Q: What surface does this nanobody cover on its target, large ribosomal subunit protein uL1 from Anaeromyxobacter dehalogenans?

The target sequence: MAHVAKKYKAAAEKVDRTKRYKLDEAMSLVKQTATKKFDETVDASINLGVDPKHADQVVRGAVVLPHGMGKTVRLAVFAKGDKAKEAQEAGADIVGAEDLAEKIQGGFMDFDKLIATPDMMGVVGRLGKILGPRGLMPNPKVGTVTMDLARAVKEQKAGKVEFRVEKAGIVHVPFGKASFDPDKLKANFSAIMEVIYKAKPQTAKGVYVKNVTLSTTMGPGIKVDLAELAAQHA

The starting nanobody: QVKLEESGGGLVQAGGSLRLSCAASGRTFLIVYVGWFRQTPGKERELVAAIHWSGGETHYADSVKGRFTISRDNAKSTVYLQMNSLKPEDTAVYYCAAKLALSYKLYWGPGTQVTVSS

The predicted pose of the binder on its target:
Amino acid sequence: MAHVAKKYKAAAEKVDRTKRYKLDEAMSLVKQTATKKFDETVDASINLGVDPKHADQVVRGAVVLPHGMGKTVRLAVFAKGDKAKEAQEAGADIVGAEDLAEKIQGGFMDFDKLIATPDMMGVVGRLGKILGPRGLMPNPKVGTVTMDLARAVKEQKAGKVEFRVEKAGIVHVPFGKASFDPDKLKANFSAIMEVIYKAKPQTAKGVYVKNVTLSTTMGPGIKVDLAELAAQHA
Amino acid sequence: QVKLEESGGGLVQAGGSLRLSCAASGRTFLIVYVGWFRQTPGKERELVAAIHWSGGETHYADSVKGRFTISRDNAKSTVYLQMNSLKPEDTAVYYCAAKLALSYKLYWGPGTQVTVSS
Repeated sequence: MAHVAKKYKAAAEKVDRTKRYKLDEAMSLVKQTATKKFDETVDASINLGVDPKHADQVVRGAVVLPHGMGKTVRLAVFAKGDKAKEAQEAGADIVGAEDLAEKIQGGFMDFDKLIATPDMMGVVGRLGKILGPRGLMPNPKVGTVTMDLARAVKEQKAGKVEFRVEKAGIVHVPFGKASFDPDKLKANFSAIMEVIYKAKPQTAKGVYVKNVTLSTTMGPGIKVDLAELAAQHA
Repeated sequence: QVKLEESGGGLVQAGGSLRLSCAASGRTFLIVYVGWFRQTPGKERELVAAIHWSGGETHYADSVKGRFTISRDNAKSTVYLQMNSLKPEDTAVYYCAAKLALSYKLYWGPGTQVTVSS
């Protein structure tokens, strides 16, 4: 049986659970529900009419947010030789090879994102039990396995977000901080939705975007007006 | 839809360590975030740490940053809070809570007491 903290109950009472909010209103409201103790991340939960058990209905993508994520990204890169130098010059915080893999196996986790060159994926793959559950495994489809390290490092530092539909047909993606202006939150969210709409599988049946809910990290969910959203991406 | 149960609390001396566990059951694939909160008598619950269920992104309150580590084990549907360098100020009831996709409320566990003696 769930217990609702008094502070979070007060925040939830600001939200009409039967209402779908226009996007501008939703962005302002989500900020009002945020705790004052720290600058919470703002997330979107997007229910898609897909069956991710079928490979042709997996929705996956990445987008560089127009206004970034509002935090310093600590970026680790697996690379050797000239590519290691390229990553360092582009602004990577940690660059290594087998030595970095040993540190991670020993518990070193002082980084937020991980990029690798393809030749390093044999080493990185052995870390799957550590990196996978934390969502840190590099992937070529979202640009974190690449030879173009200068670009990849710059994109991650600029606030690139990655998403993939979960087995229930839901995409969970962060798009800013509660301290952002509502217009910045709206711009970031709209960039994500543009990629999601363009990624609609041809084999998807019925309504593609079935529901969108915004929230701060542990705050109440705020439903978004789907008709307004669909019109903006028609 | 989900049920949460905390364990691992207890009495520890200042400077010591504890590991809390939050076992989730039911429709756990709907979980977006799991957070640890703490509450002292007469005060509101405060968020201590949170972890994204699928992406692994973490968040910490400033008062625990560097001392506490949140992690998860998907195979066990369990979220952990490793608490190191404990201080008397960390004494509280610790609750885990889950935010579900498309949900408008948090689901809470019953809580576990942590007491740090000087």

A: It covers a set of strands and their neighboring loops. All structures and binding effects here are computed, not measured. Numbering is sequential along each chain, with no antibody scheme.

Binder Tyr33, in the CDR1 loop, hydrogen-bonds to target Asp43. Binder Phe37, Leu47 and Leu106 gather around target Met218, while the CDR3 loop runs past target Ile170, Asn47 and Arg17. Each step is compared with the reference, the best design so far.

Q: What does K105D do in CDR3?

A: Predicted affinity increases. Binder Lys105 has no steady partner, whereas Asp105 forms a salt bridge with target Arg17, so the gain probably comes from replacing a like charge with an opposite one. Binder Tyr104 also gains hydrogen bonds to the target backbone at Ala12 and Val15. The mutation enters the reference.

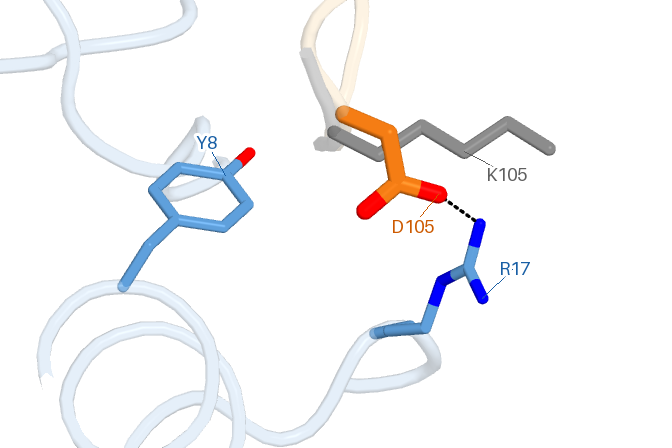
K105D is shown with the old side chain in gray, the new one in orange, and target Tyr8 and Arg17 in blue. Dashes in these pictures mark polar contacts in a single prediction; a bond that most other predictions lack is treated as absent in the text.

Q: What about Y33R/Y104I, in CDR1 and CDR3?

A: The pair is predicted to impair binding and is dropped. It removes the binder ring lying against target Asp43 and Thr217, along with the one against Ala12, Val15, Arg17 and Pro220. The mutant cannot be placed reliably, so its contacts are unknown, and neither mutation can be blamed alone.

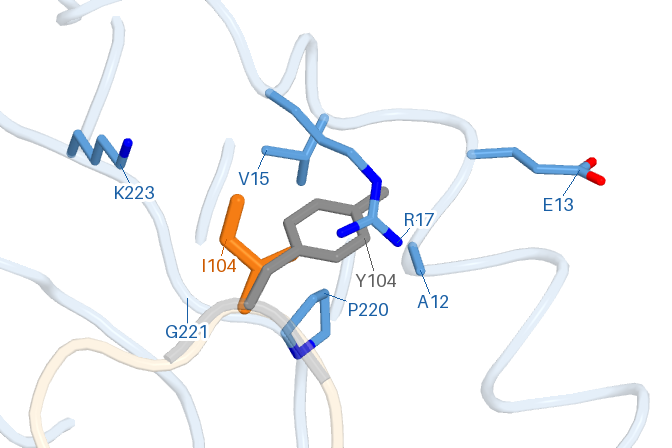
Y104I is shown among target Ala12, Val15, Arg17, Pro220 and Gly221.

Q: And Y33R/D105S?

A: Predicted binding is much weaker, so the reference stays. Binder Tyr33 is again removed, and serine lacks the charge that pairs with target Arg17. Either loss could matter, but the modelled complex is too uncertain to show what the replacements do.

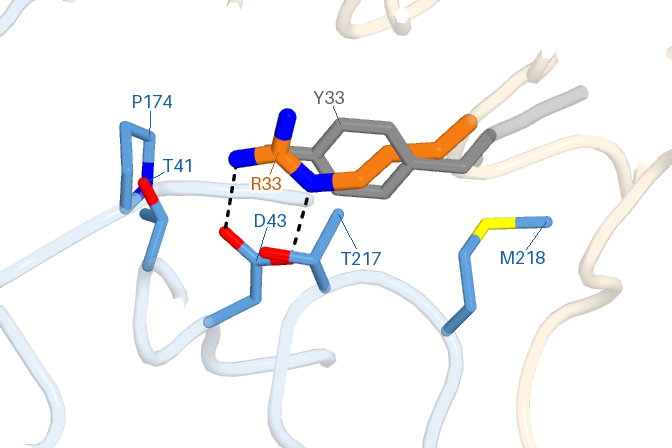
Y33R is shown near target Thr41, Asp43, Pro174, Thr217 and Met218.

Q: How does Y104Q fare?

A: It is predicted to improve binding and is kept. Binder Gln104 gives up the tyrosine's contacts around target Ala12 and Val15. It retains the backbone pairing with target Gly221, adds a hydrogen bond to that backbone and rests against target Lys223. A flexible amide may suit this loop better than a ring. Binder Lys99 also gains hydrogen bonds to target Ser215 and the Thr216 backbone.

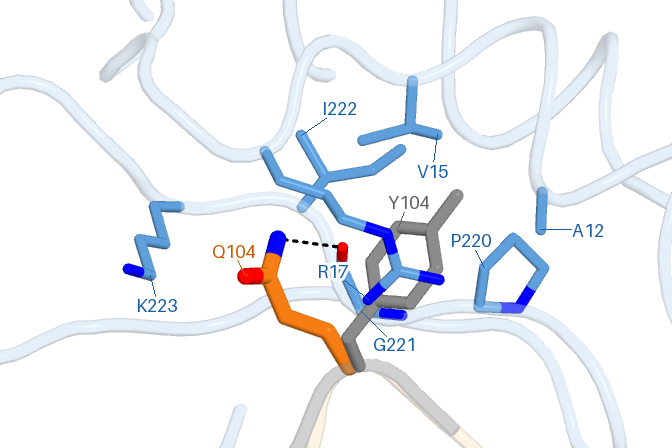
Y104Q is shown with target Ala12, Val15, Arg17, Gly221 and Lys223.

Q: What happens with G55I in CDR2?

A: Predicted affinity decreases, and glycine stays. Binder Gly55 only grazes target Arg134, while isoleucine lies against target Pro174. That hydrophobic contact does not explain the loss; a branched side chain may fit the loop's shape poorly.

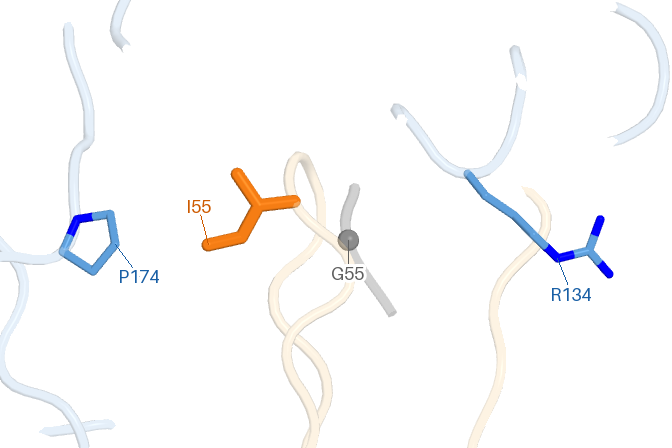
G55I is shown beside target Arg134 and Pro174.

Q: And G55W at the same position?

A: Predicted binding is weaker, leaving the reference unchanged. Tryptophan also reaches target Pro174. Both results suggest that placing hydrophobic bulk there does not repay the cost of replacing glycine.

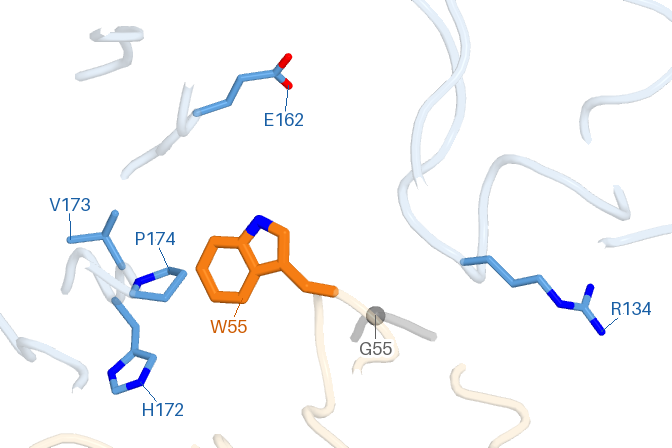
G55W is shown with target Arg134, Glu162, His172 and Pro174.

Q: What does Y33R do by itself?

A: Predicted affinity decreases sharply, so it is rejected. Binder Arg33 forms a salt bridge with target Asp43 and still touches target Thr217. Tyrosine, however, both hydrogen-bonds to that aspartate and packs against it. A flat ring with a polar tip seems to fit here in a way that complementary charge cannot replace.

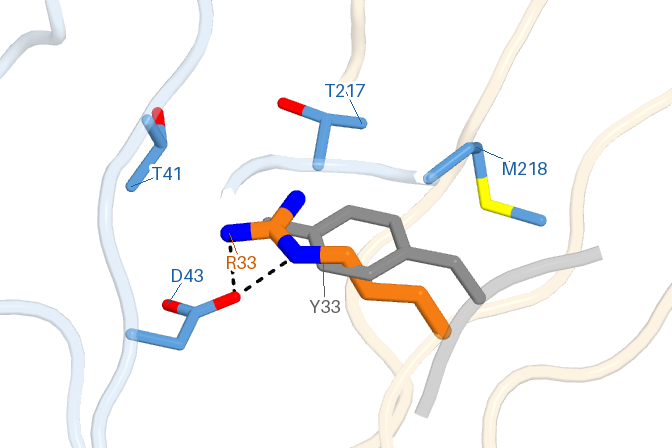
Y33R is shown beside target Thr41, Asp43, Thr217 and Met218.

Q: What about G35Q, at the end of CDR1?

A: It is predicted to impair binding severely and is discarded. Binder Gly35 sits just within reach of target Met218. Glutamine may crowd the space that methionine occupies, though there is no dependable model of the mutant complex to confirm this.

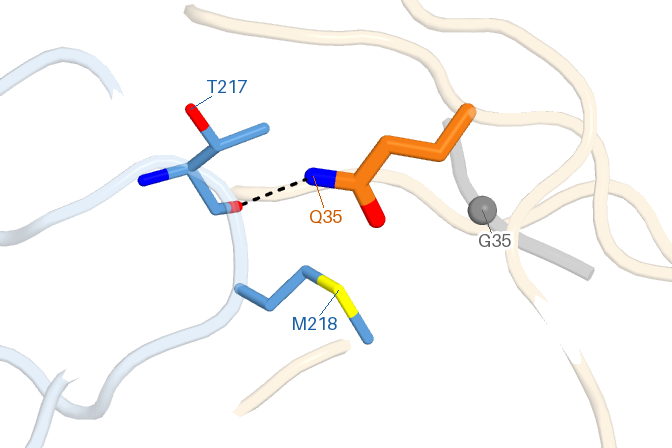
G35Q is shown next to target Thr217 and Met218.

Q: How does L30I, also in CDR1, compare?

A: Predicted binding is about the same, and leucine stays. Binder Leu30 only brushes target Ala168 and Ile170, and isoleucine makes no lasting contact. A salt bridge from binder Glu57 to target Lys177 disappears without evident cost.

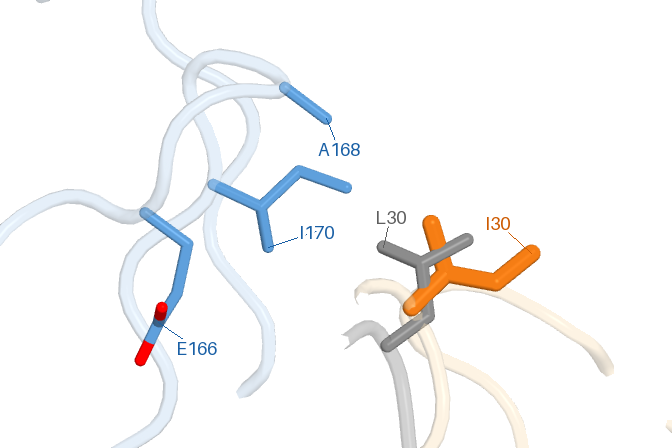
L30I is shown near target Glu166, Ala168 and Ile170.

Q: What does G56P do in CDR2?

A: Predicted binding is stronger, and proline joins the reference. Binder Gly56 hardly meets target Arg134, whereas Pro56 settles against target Leu136. This nonpolar contact, perhaps with a stiffer loop, could explain the gain, which comes despite losing the bridge from binder Glu57 to target Lys177.

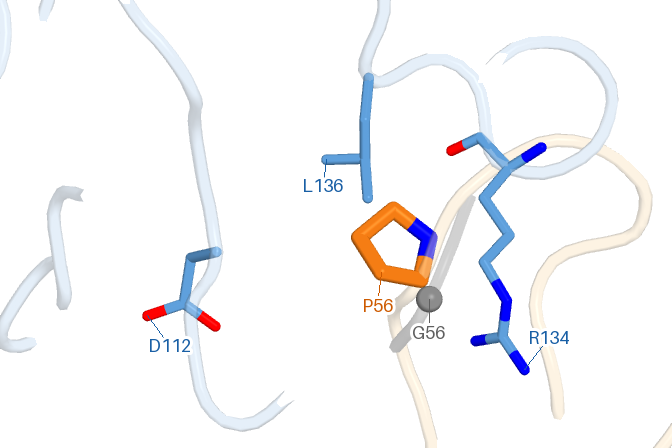
G56P is shown with target Asp112, Arg134 and Leu136.

Q: And S54L in the same loop?

A: Predicted affinity is essentially unchanged, so serine remains. Either side chain merely skims target Pro133, Arg134 and Gly135. Leucine apparently finds nowhere to bury its extra surface.

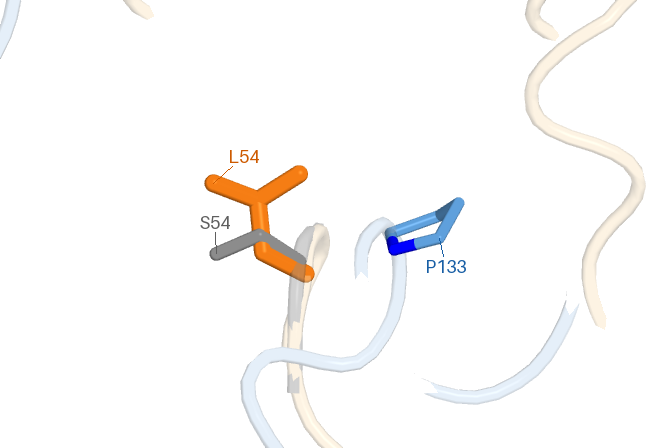
S54L is shown beside target Pro133.

Q: What comes of F29N in CDR1?

A: Predicted binding holds roughly level, and the reference keeps phenylalanine. Its ring lies on target Lys167 and Ala168, while asparagine makes only a glancing contact with that lysine. The packing therefore seems to contribute little.

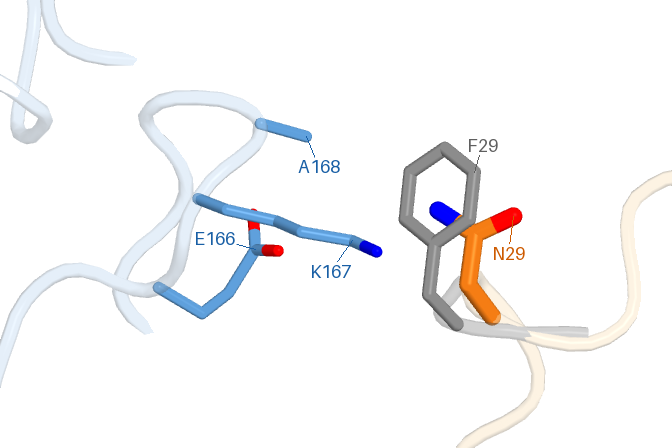
F29N is shown near target Glu166, Lys167 and Ala168.

Q: How about L102I in CDR3?

A: Predicted affinity decreases greatly, and leucine stays. Binder Leu102 rests on target Ser45, Asn47 and Ile170, with its backbone hydrogen-bonded to target Ser45 and Thr213. Isoleucine keeps only the Ile170 contact. The nanobody shifts, and its Gln104 loses both the backbone pairing with target Gly221 and the contact with Lys223. Branching closer to the backbone probably stops CDR3 from seating against the strands.

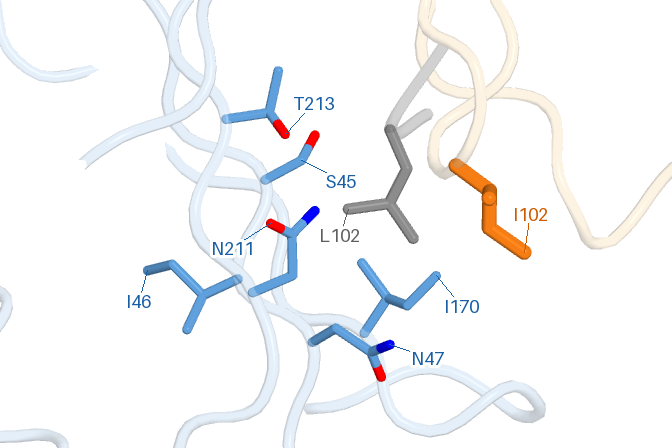
L102I is shown among target Ser45, Asn47, Ile170 and Thr213.

Q: What does Q104S do?

A: Predicted binding is far weaker, so glutamine is retained. Binder Ser104 keeps the hydrogen bonds to target Gly221 and picks up target Tyr8 and Arg17, but no longer reaches Lys223. Elsewhere, binder Tyr33 loses its hold on target Asp43, and binder Leu102 its backbone bond to target Ser45. The shorter side chain appears to loosen the wider interface.

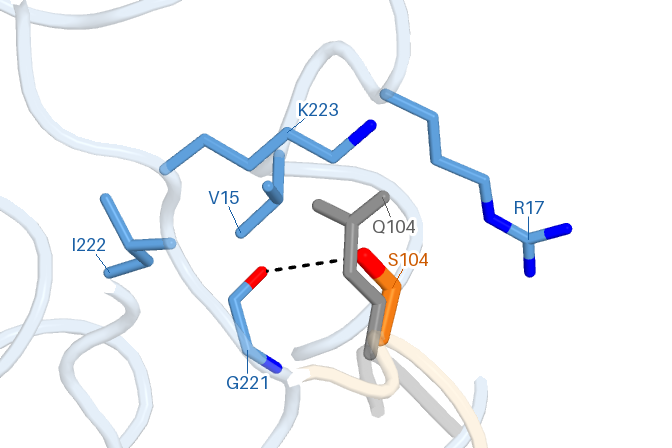
Q104S is shown with target Arg17, Gly221 and Lys223.

Q: And G55K/K99H, in CDR2 and CDR3?

A: The pair is predicted to improve binding, and both enter the reference. Binder Lys55 grazes target Pro174, without the closer packing of isoleucine or tryptophan. Binder His99 keeps the hydrogen bond to target Ser215 and bonds to the target backbone at Thr217 instead of Thr216 and Gly219. Binder Tyr33 gains a hydrogen bond to target Thr41, and binder Gln104 now leans on target Arg17. Histidine is more directly engaged, but the two contributions cannot be separated.

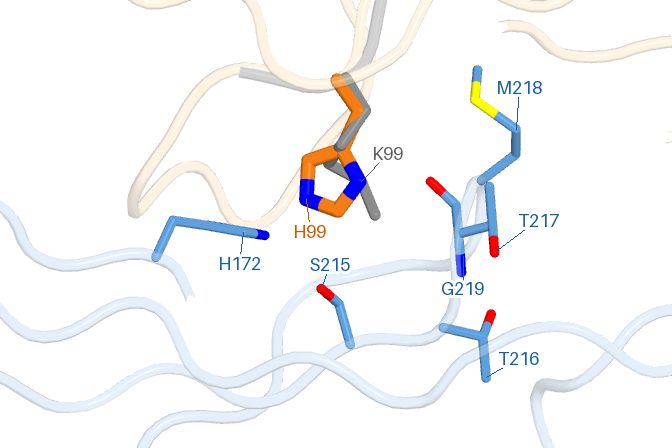
K99H is shown among target His172, Ser215, Thr216, Thr217 and Gly219.

Q: What happens with D105K, which restores the starting residue?

A: Predicted affinity decreases, and aspartate stays. The salt bridge to target Arg17 is lost, and lysine makes only faint contact with target Tyr8 and Arg17. Binder Leu106 gains a backbone hydrogen bond to target Tyr8, while binder Tyr33 stops packing against target Asp43. The reversal supports a preference for negative charge here.

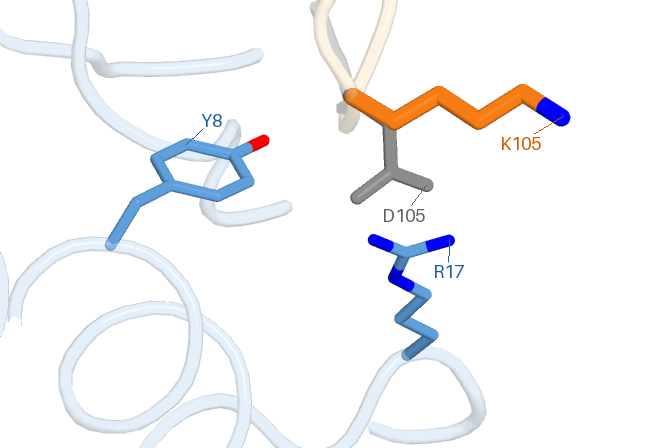
D105K is shown beside target Tyr8 and Arg17.

Q: Which design is best overall?

A: The one carrying G55K/G56P/K99H/Y104Q/K105D. Its predicted binding is much stronger than the starting nanobody's, and its interface is modelled with confidence.

Its sequence: QVKLEESGGGLVQAGGSLRLSCAASGRTFLIVYVGWFRQTPGKERELVAAIHWSKPETHYADSVKGRFTISRDNAKSTVYLQMNSLKPEDTAVYYCAAHLALSQDLYWGPGTQVTVSS

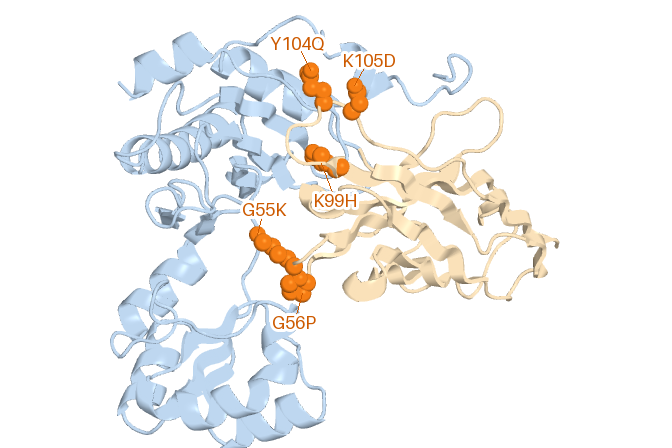
The whole complex is shown with the target in pale blue, the binder in pale orange, and side chains that differ from the start as orange spheres.

Q: What does this target want from a binder?

A: The predictions favor a closely fitted CDR3: leucine at 102 against target Ser45, Asn47 and Ile170, glutamine at 104 reaching target Gly221 and Lys223, and aspartate at 105 facing target Arg17. In the other loops, they favor tyrosine at 33 over target Asp43 and proline at 56. Histidine at 99 and lysine at 55 are supported only as a pair. Binder Phe37, Leu47 and Leu106 still give target Met218 a hydrophobic seat, though no step tests them.

The predictions disfavor arginine at binder position 33, glutamine at 35, large hydrophobic residues at 55, isoleucine at 102, serine at 104 and lysine at 105. The substitutions at 29, 30 and 54 matter little. An added contact or a conservative swap is best judged by what happens across the whole interface.